# Minibinder mutations against a Natronospirillum carboxypeptidase regulatory-like domain-containing protein

The binder covered a surface of β-strands and neighboring loops, bordered by a helix, on a carboxypeptidase regulatory-like domain-containing protein from Natronospirillum. All structures and binding effects here were computed, and none was measured in an experiment.

Target sequence: MKTLMQLASTGLLALALALPAAALDYWSGGVGSEARAEAPTDYNTTFEFFERSGSFLAGVEVRLTDGNGDVLLETTSTGPWLMVNLDEGAYRIEATRESTGEVQRVRFNVASGQQEKYGLRFME

Starting binder, 66 residues: DEITVSDEDQKEANKIYNKVKEKYPDKDDKDRFLVYFDSDDDGRYLTVGRLDKNGNFSLVDKYKLK

Predicted complex (target, then binder):
């Protein structure tokens, strides 16, 4: 009879594969007034991107990390808005304008039951 | 450089941002008000800008944050 005891050792490798790779749910958009009027209202955190002139921007690379330094989201905005739902806690956003390489960095907090909105103005 | 928003600053910023956007919703890509975090050697600010229908940007107000 074949012994299955050697298969128990492979369980340790499976544990390493259990690291969460869950992407944070997000929404990006808002190109044009109709899209902005139809934007979702069930996210608690909104980032709004625009340039020095006040024109709305898309193509902002976002890296969002929590207070432990874990990366929650890496994406590129498809409009002037990027929306996420965040639990109460401390966070950091690093937003890079793809066309120029300019970076905006903000440390912020999310409070329970609050909606948070952050305007980021890119000067280049 | 990096902007850190304290709890007090965040509450004031959210109040000002929501008041501006509620009164002046963005209907066009121009002819709108903009609210954003800004800083200089003297401090940190919540800044309100105006983009008029001709595309001219001007500073309307700055609120020094604590």
């Amino acid at each position: 009879m074949k012994t299955l005891m050697q298969l128990a050792s492979t369980g340790l490798l499976a544990l390493a594969l259990a690291l969460p790779a869950a992407a944070l749910d997000y929404w990006s958009g808002g190109v044009g007034s109709e899209a902005r009027a139809e934007a979702p209202t069930d996210y608690n955190t909104t980032f709004e991107f625009f340039e020095r002139s006040g024109s709305f921007l898309a193509g902002v690379e976002v890296r969002l990390t929590d207070g432990n330094g874990d990366v929650l989201l890496e994406t590129t905005s498809t409009g002037p808005w990027l929306m996420v739902n965040l639990d109460e806690g401390a966070y950091r956003i690093e937003a890079t304008r793809e066309s120029t390489g300019e970076v905006q960095r903000v440390r912020f907090n999310v409070a329970s039951g609050q909606q948070e909105k952050y305007g980021l103005r890119f000067m280049e | 450089d990096e902007i850190t928003v304290s709890d007090e600053d965040q509450k004031e910023a959210n109040k000002i941002y929501n008041k501006v956007k509620e009164k002046y919703p963005d209907k066009d890509d121009k002819d709108r008000f903009l609210v954003y975090f800004d800083s200089d050697d003297d401090g940190r600010y919540l800044t309100v800008g105006r983009l008029d229908k001709n595309g001219n940007f001007s500073l309307v107000d700055k609120y020094k944050l604590k």

The binder's N-terminal loop ran along target R105 and R107, its first helix met target N109 and E116, and its sheet lay over target F50, F56 and G119. Each step was compared with the parent sequence, the best design up to that point. Mutations always refer to the binder.

## 1. Y36E

Y36E was predicted to weaken binding greatly, and the parent sequence was kept. In the binder's first strand, the tyrosine had rested against target F50, G119 and R121 and hydrogen-bonded to R121. The variant could not be placed reliably. Although glutamate can pair with arginine, it probably covered this partly nonpolar patch poorly.

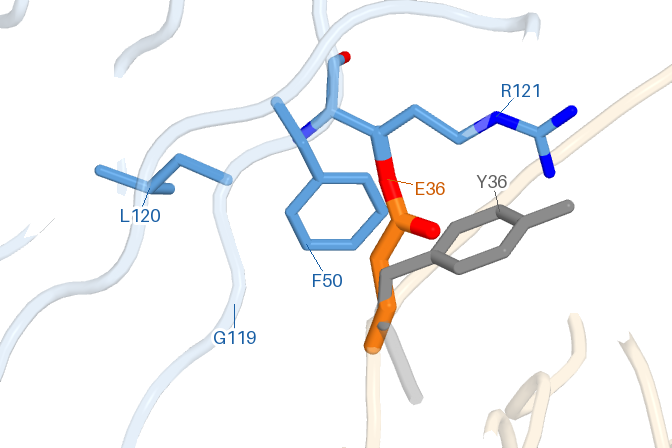
Y36E near target F50, G119 and R121, with the old side chain in gray, the new one in orange and target residues in blue. In every panel, a dashed line is a polar contact in that particular model; some don't hold up in repeat predictions, and the text doesn't count them.

## 2. R32F

The R32F variant was expected to be a weaker binder and was dropped. This first-strand arginine had touched target F56 and hydrogen-bonded to the backbone of target G54. Phenylalanine cannot donate that bond, a possible explanation, though the variant's placement was too uncertain to tell.

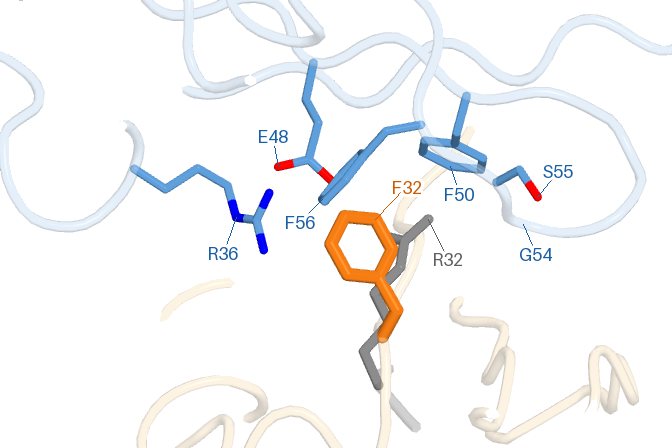
R32F, with the variant laid onto the earlier pose, near target E48, G54 and F56.

## 3. V5L

V5L was predicted to strengthen binding greatly and entered the parent sequence. This N-terminal loop residue kept its backbone hydrogen bonding with target R107 and now also reached target V106 and Y118, while binder Q10 gained contact with target F108. The longer side chain probably filled nonpolar space beyond valine's reach.

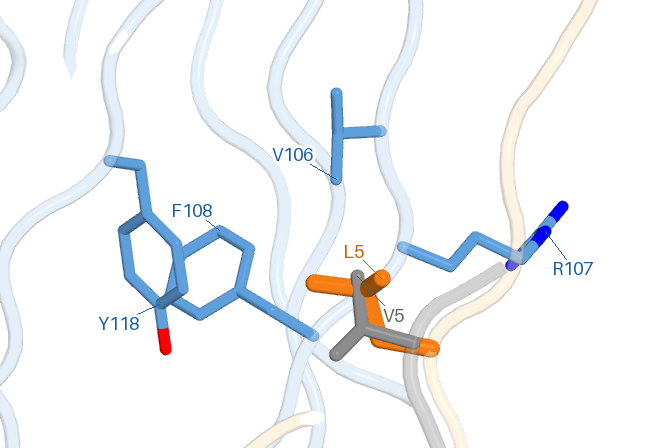
V5L beside target V106, R107, F108 and Y118.

## 4. I3Y, N14L, R32H

Together, I3Y, N14L and R32H gave what was expected to be a much weaker binder, and none was kept. In the loop, Y3 preserved the backbone pairing and added contact with target V106. Helix position 14 stayed at the fringe of the interface. H32 only grazed the target, without arginine's bond to target G54, and binder D29 lost its salt bridge to target R36. These polar losses may have outweighed the added contact.

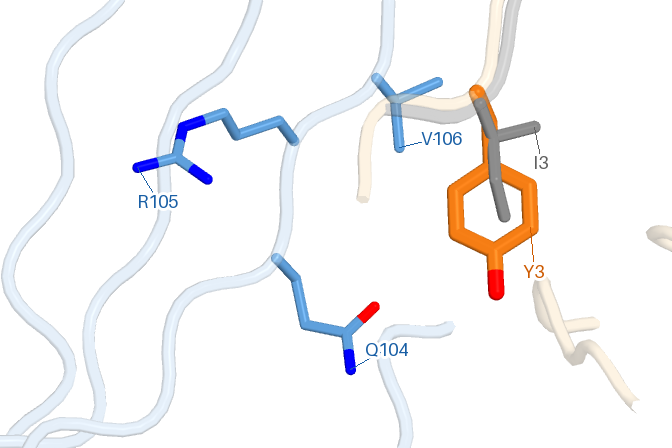
I3Y beside target Q104, R105 and V106.

## 5. N14R, N18K, Y36W

Predicted binding was essentially unchanged by N14R, N18K and Y36W, so the parent sequence stayed. R14 formed a salt bridge with target E116, while position 18, also in the helix, remained out of steady contact. W36 covered the same target residues as tyrosine but gave up the hydrogen bond to R121. Binder Y17 lost its contacts with target E48 and K117, so gains and losses may have cancelled.

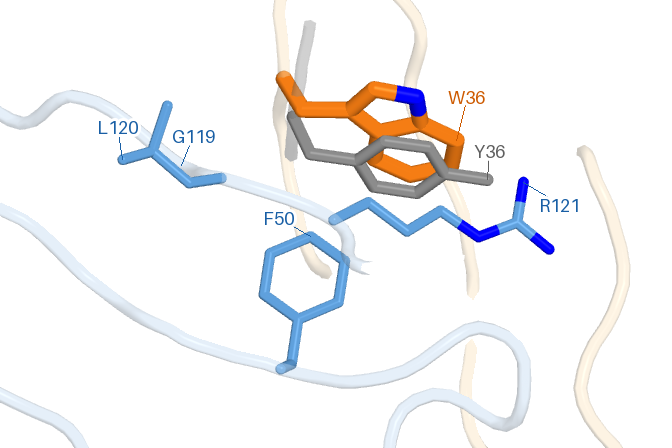
Y36W beside target F50, G119 and R121.

## 6. T4V, D7K, V35F, Y36W

The combination of T4V, D7K, V35F and Y36W was predicted to strengthen binding, and all were carried forward. V4 lay against target R107 as threonine had, and helix residue K7 replaced a hydrogen bond to target N109 with side-chain packing. First-strand position 35, previously marginal, now paired backbone to backbone with target G119, while W36 still covered the tyrosine's patch.

Binder L5 and Q10 gained hydrogen bonds to target N109, although L5 lost contact with target Y118. Better backbone pairing may have helped, but no single mutation could be credited.

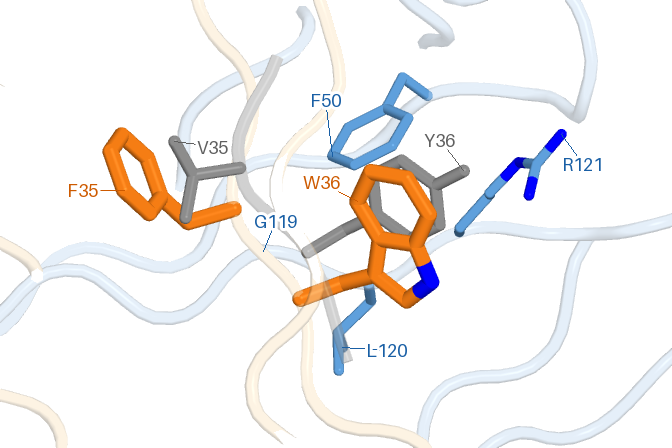
Y36W and V35F near target F50, G119 and R121.

## 7. R32Y, L34F, D38E

With R32Y, L34F and D38E, the design was expected to be a stronger binder, and it became the parent sequence. Y32 kept contact with target F56 and hydrogen-bonded to target E48 and K117. F34 extended leucine's coverage of target F50 and G54 to E48 and F56. Position 38, in the same strand, had no lasting contact before or after.

In the preceding binder loop, D26 gained a salt bridge to target K117 as D29 lost its own to target R36. The rings plausibly suited the aromatic surface, with the tyrosine hydroxyl serving its charged rim.

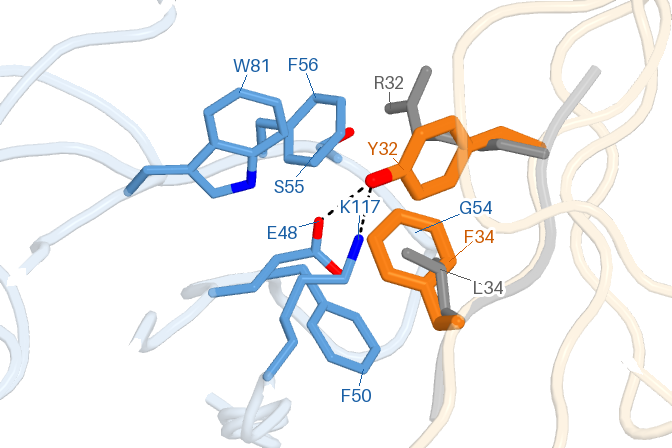
L34F and R32Y near target E48, F50, F56 and K117.

## 8. Y32R, F34L, W36Y

Restoring the starting residues through Y32R, F34L and W36Y was predicted to weaken binding sharply, and the reversal was discarded. Hydrogen bonds to target G54 and R121 returned, but the bonds from position 32 to target E48 and K117 vanished. L34 covered less surface, and binder D26 lost its bonds to K117. This supported the aromatic residues as a group without separating their contributions.

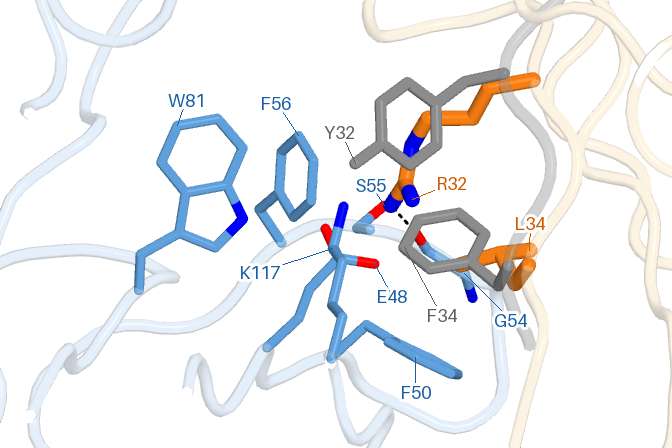
Y32R and F34L near target E48, F50, G54, F56 and K117.

## 9. E2Q, L5G, D26G

A far weaker binder was expected from E2Q, L5G and D26G, which were not retained. No dependable model of the complex emerged. These loop mutations removed the charges that had paired E2 with target R92 and R107 and D26 with target K117, along with the leucine against target V106. Any of these losses could have mattered.

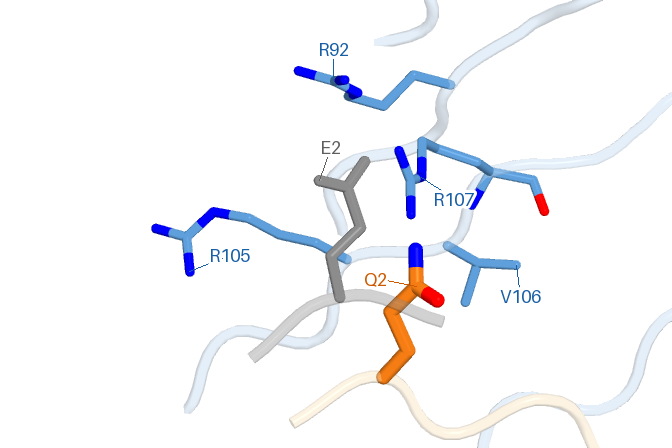
E2Q near target R92, R105 and R107.

## 10. D1G, E2K, F34P

D1G, E2K and F34P were predicted to weaken binding severely and were set aside. The variant's position on the target was unresolved. D1 had only brushed target R105, but E2K put a positive charge where glutamate had paired with target arginines. Proline removed the ring over target F50 and F56 and, lacking a backbone NH, may also have disrupted the strand.

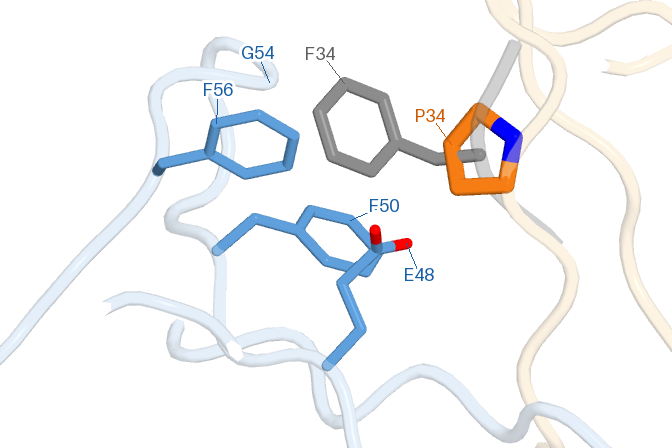
F34P near target E48, F50, G54 and F56.

## 11. W36F

On its own, W36F made for what was expected to be a much weaker binder, so tryptophan stayed. Phenylalanine still touched target F50, G119 and R121, and the local contacts did not explain the drop. Elsewhere, binder I3 lost contact with target V106, and binder Q10 and D26 lost hydrogen bonds to target E116 and K117. The larger indole may have helped seat the whole interface.

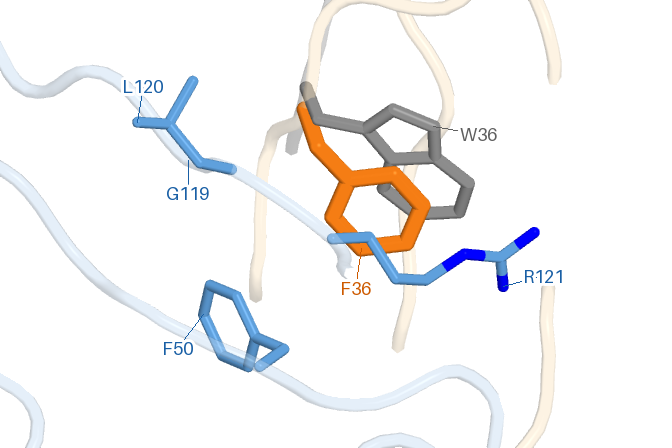
W36F beside target F50, G119 and R121.

## 12. D28E, Y32W, F35Y, F57M

Binding was predicted to weaken with D28E, Y32W, F35Y and F57M, leaving the parent sequence in place. Loop residue 28 lost its contact with target S33 and its salt bridge to target R36. W32 reached target W81 but lacked tyrosine's hydrogen bonds to target E48 and K117. Y35 preserved the backbone pairing, while third-strand M57 touched target S53 but no longer G54. The added bulk at 32 apparently did not offset these losses.

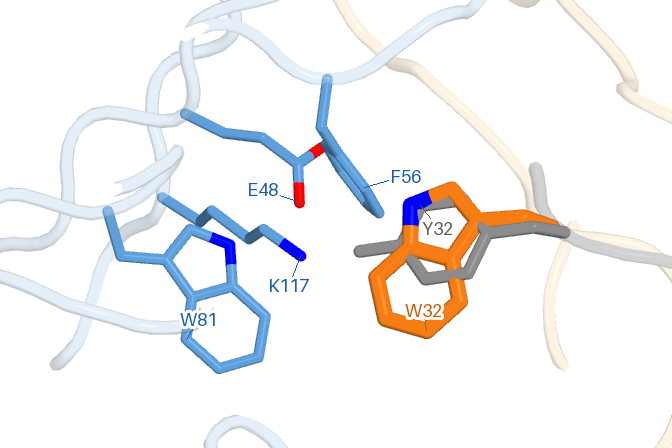
Y32W near target E48, F56, W81 and K117.

## 13. L5Y, K7S, W36L

The variant carrying L5Y, K7S and W36L was expected to be a far weaker binder and was not adopted. Y5 kept its backbone bonds but lost contact with target V106, S7 scarcely reached target N109, and L36 retained only target G119. The binder shifted, and its Q10 and N14 lost hydrogen bonds to target E116. Poorer packing at both 5 and 36 may have unseated it.

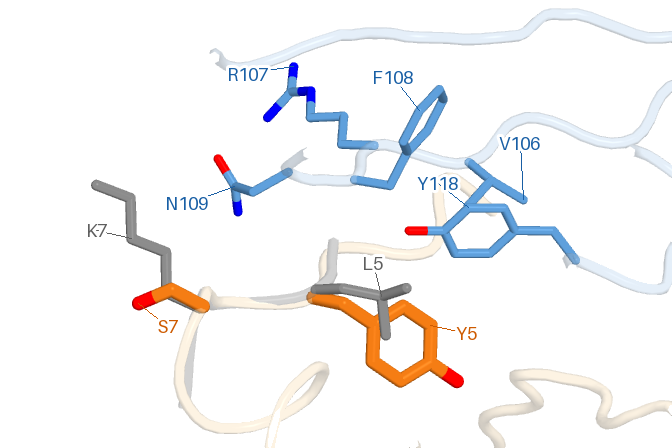
L5Y and K7S near target V106, R107, N109 and Y118.

## 14. L5R, D28R, Y32F, F57R

L5R, D28R, Y32F and F57R were predicted to weaken binding greatly and went no further. The complex could not be modelled with confidence. Arginines replaced the leucine against target V106, the aspartate paired with target R36 and the ring over target S53 and G54, while Y32F removed a hydrogen-bonding hydroxyl. Repulsion from this arginine-rich surface was one possible cause.

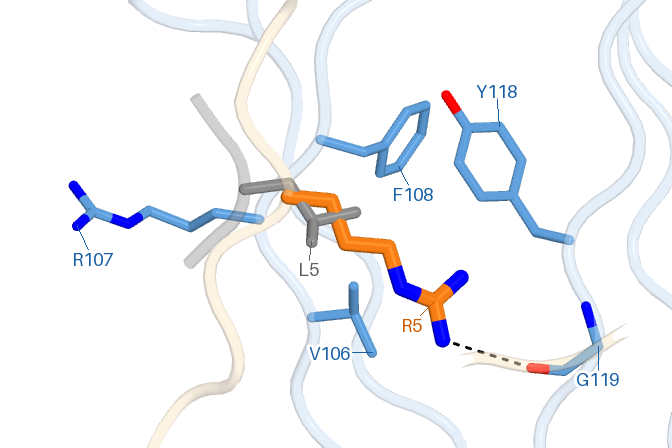
L5R near target V106, R107, F108 and Y118.

## 15. I3E, L5Q, Q10K, F57D

I3E, L5Q, Q10K and F57D yielded what was expected to be a much weaker binder, and the parent sequence stood. No trustworthy placement was found. Polar side chains replaced the nonpolar ones against target V106, S53 and G54. Lysine, which only donates hydrogen bonds, was also unlikely to reproduce the network from binder Q10 to target N109, E116 and Y118.

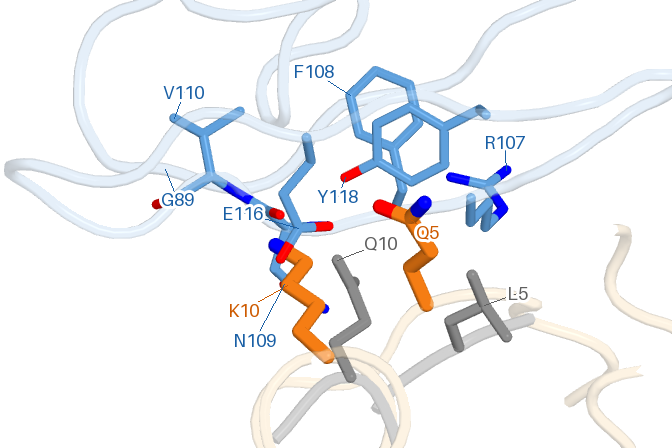
Q10K and L5Q, with the variant laid onto the earlier pose, near target R107, N109, E116 and Y118.

## 16. E2Y, Q10M, F34L, L51S

The set E2Y, Q10M, F34L and L51S was predicted to weaken binding substantially and was rejected. Y2 spread over more of the target and hydrogen-bonded to its E94, but lost the salt bridges. M10 stayed against target N109 and Y118 without glutamine's hydrogen bonds. L34 no longer reached target E48, and second-strand S51 hardly met target G54. Broader contact at position 2 seemingly could not make up for the rest.

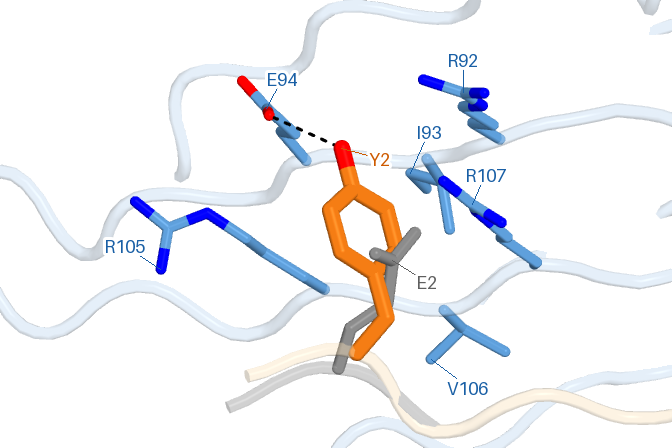
E2Y near target R92, E94, R105 and R107.

## 17. D26N, K27L, D41K

A weaker binder was expected after the loop mutations D26N, K27L and D41K, and they were not kept. Positions 27 and 41 had no persistent target contact either way. Neutral N26 lost aspartate's salt bridge and other contacts with target K117, and binder D28 lost its pairing with target R36. The loop may have relied on its acidic character.

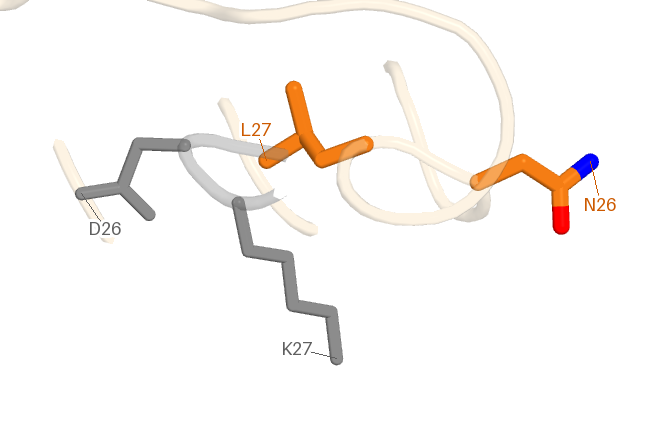
D26N and K27L, with the old binder laid onto the new pose and no target residue close enough to be drawn.

## What the predictions favored

The best design came from step 7 and was expected to be a much stronger binder than the start, with a confidently modelled interface. It carried T4V, V5L, D7K, R32Y, L34F, V35F, Y36W and D38E.

Final sequence: DEIVLSKEDQKEANKIYNKVKEKYPDKDDKDYFFFWFESDDDGRYLTVGRLDKNGNFSLVDKYKLK

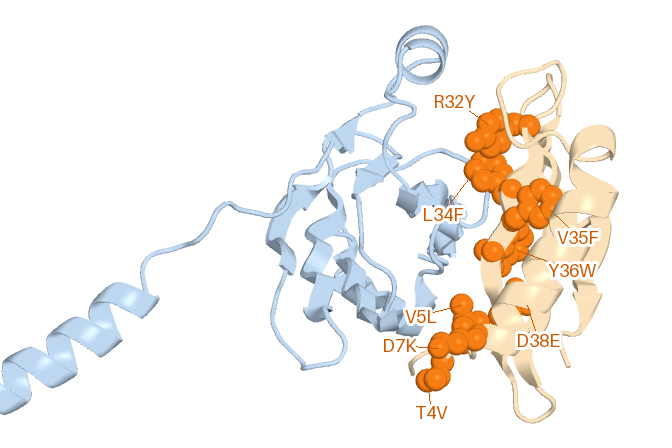
The final complex, with the target in pale blue, the binder in pale orange and side chains differing from the start as orange spheres.

The predictions favored backbone pairing from binder positions 3 and 5 to target R105, R107 and N109, and from position 35 to target G119. Single mutations gave the clearest side-chain preferences: leucine over valine at 5, beside target V106, and tryptophan over phenylalanine at 36, against target F50 and R121. Combined mutations supported phenylalanine at 34 and tyrosine at 32, whose hydroxyl could bond to target E48 and K117.

Around this core, the models favored acidic residues at binder positions 2, 26 and 28, facing target arginines and lysine, a hydrogen-bonding glutamine at 10, and nonpolar residues at 51 and 57, over target G54. They disfavored glutamate or phenylalanine at 36. On the less direct evidence of combined mutations, they also argued against leucine at 36, proline at 34, glycine, tyrosine or polar residues at 5, and removing or reversing the acidic charges that faced the target.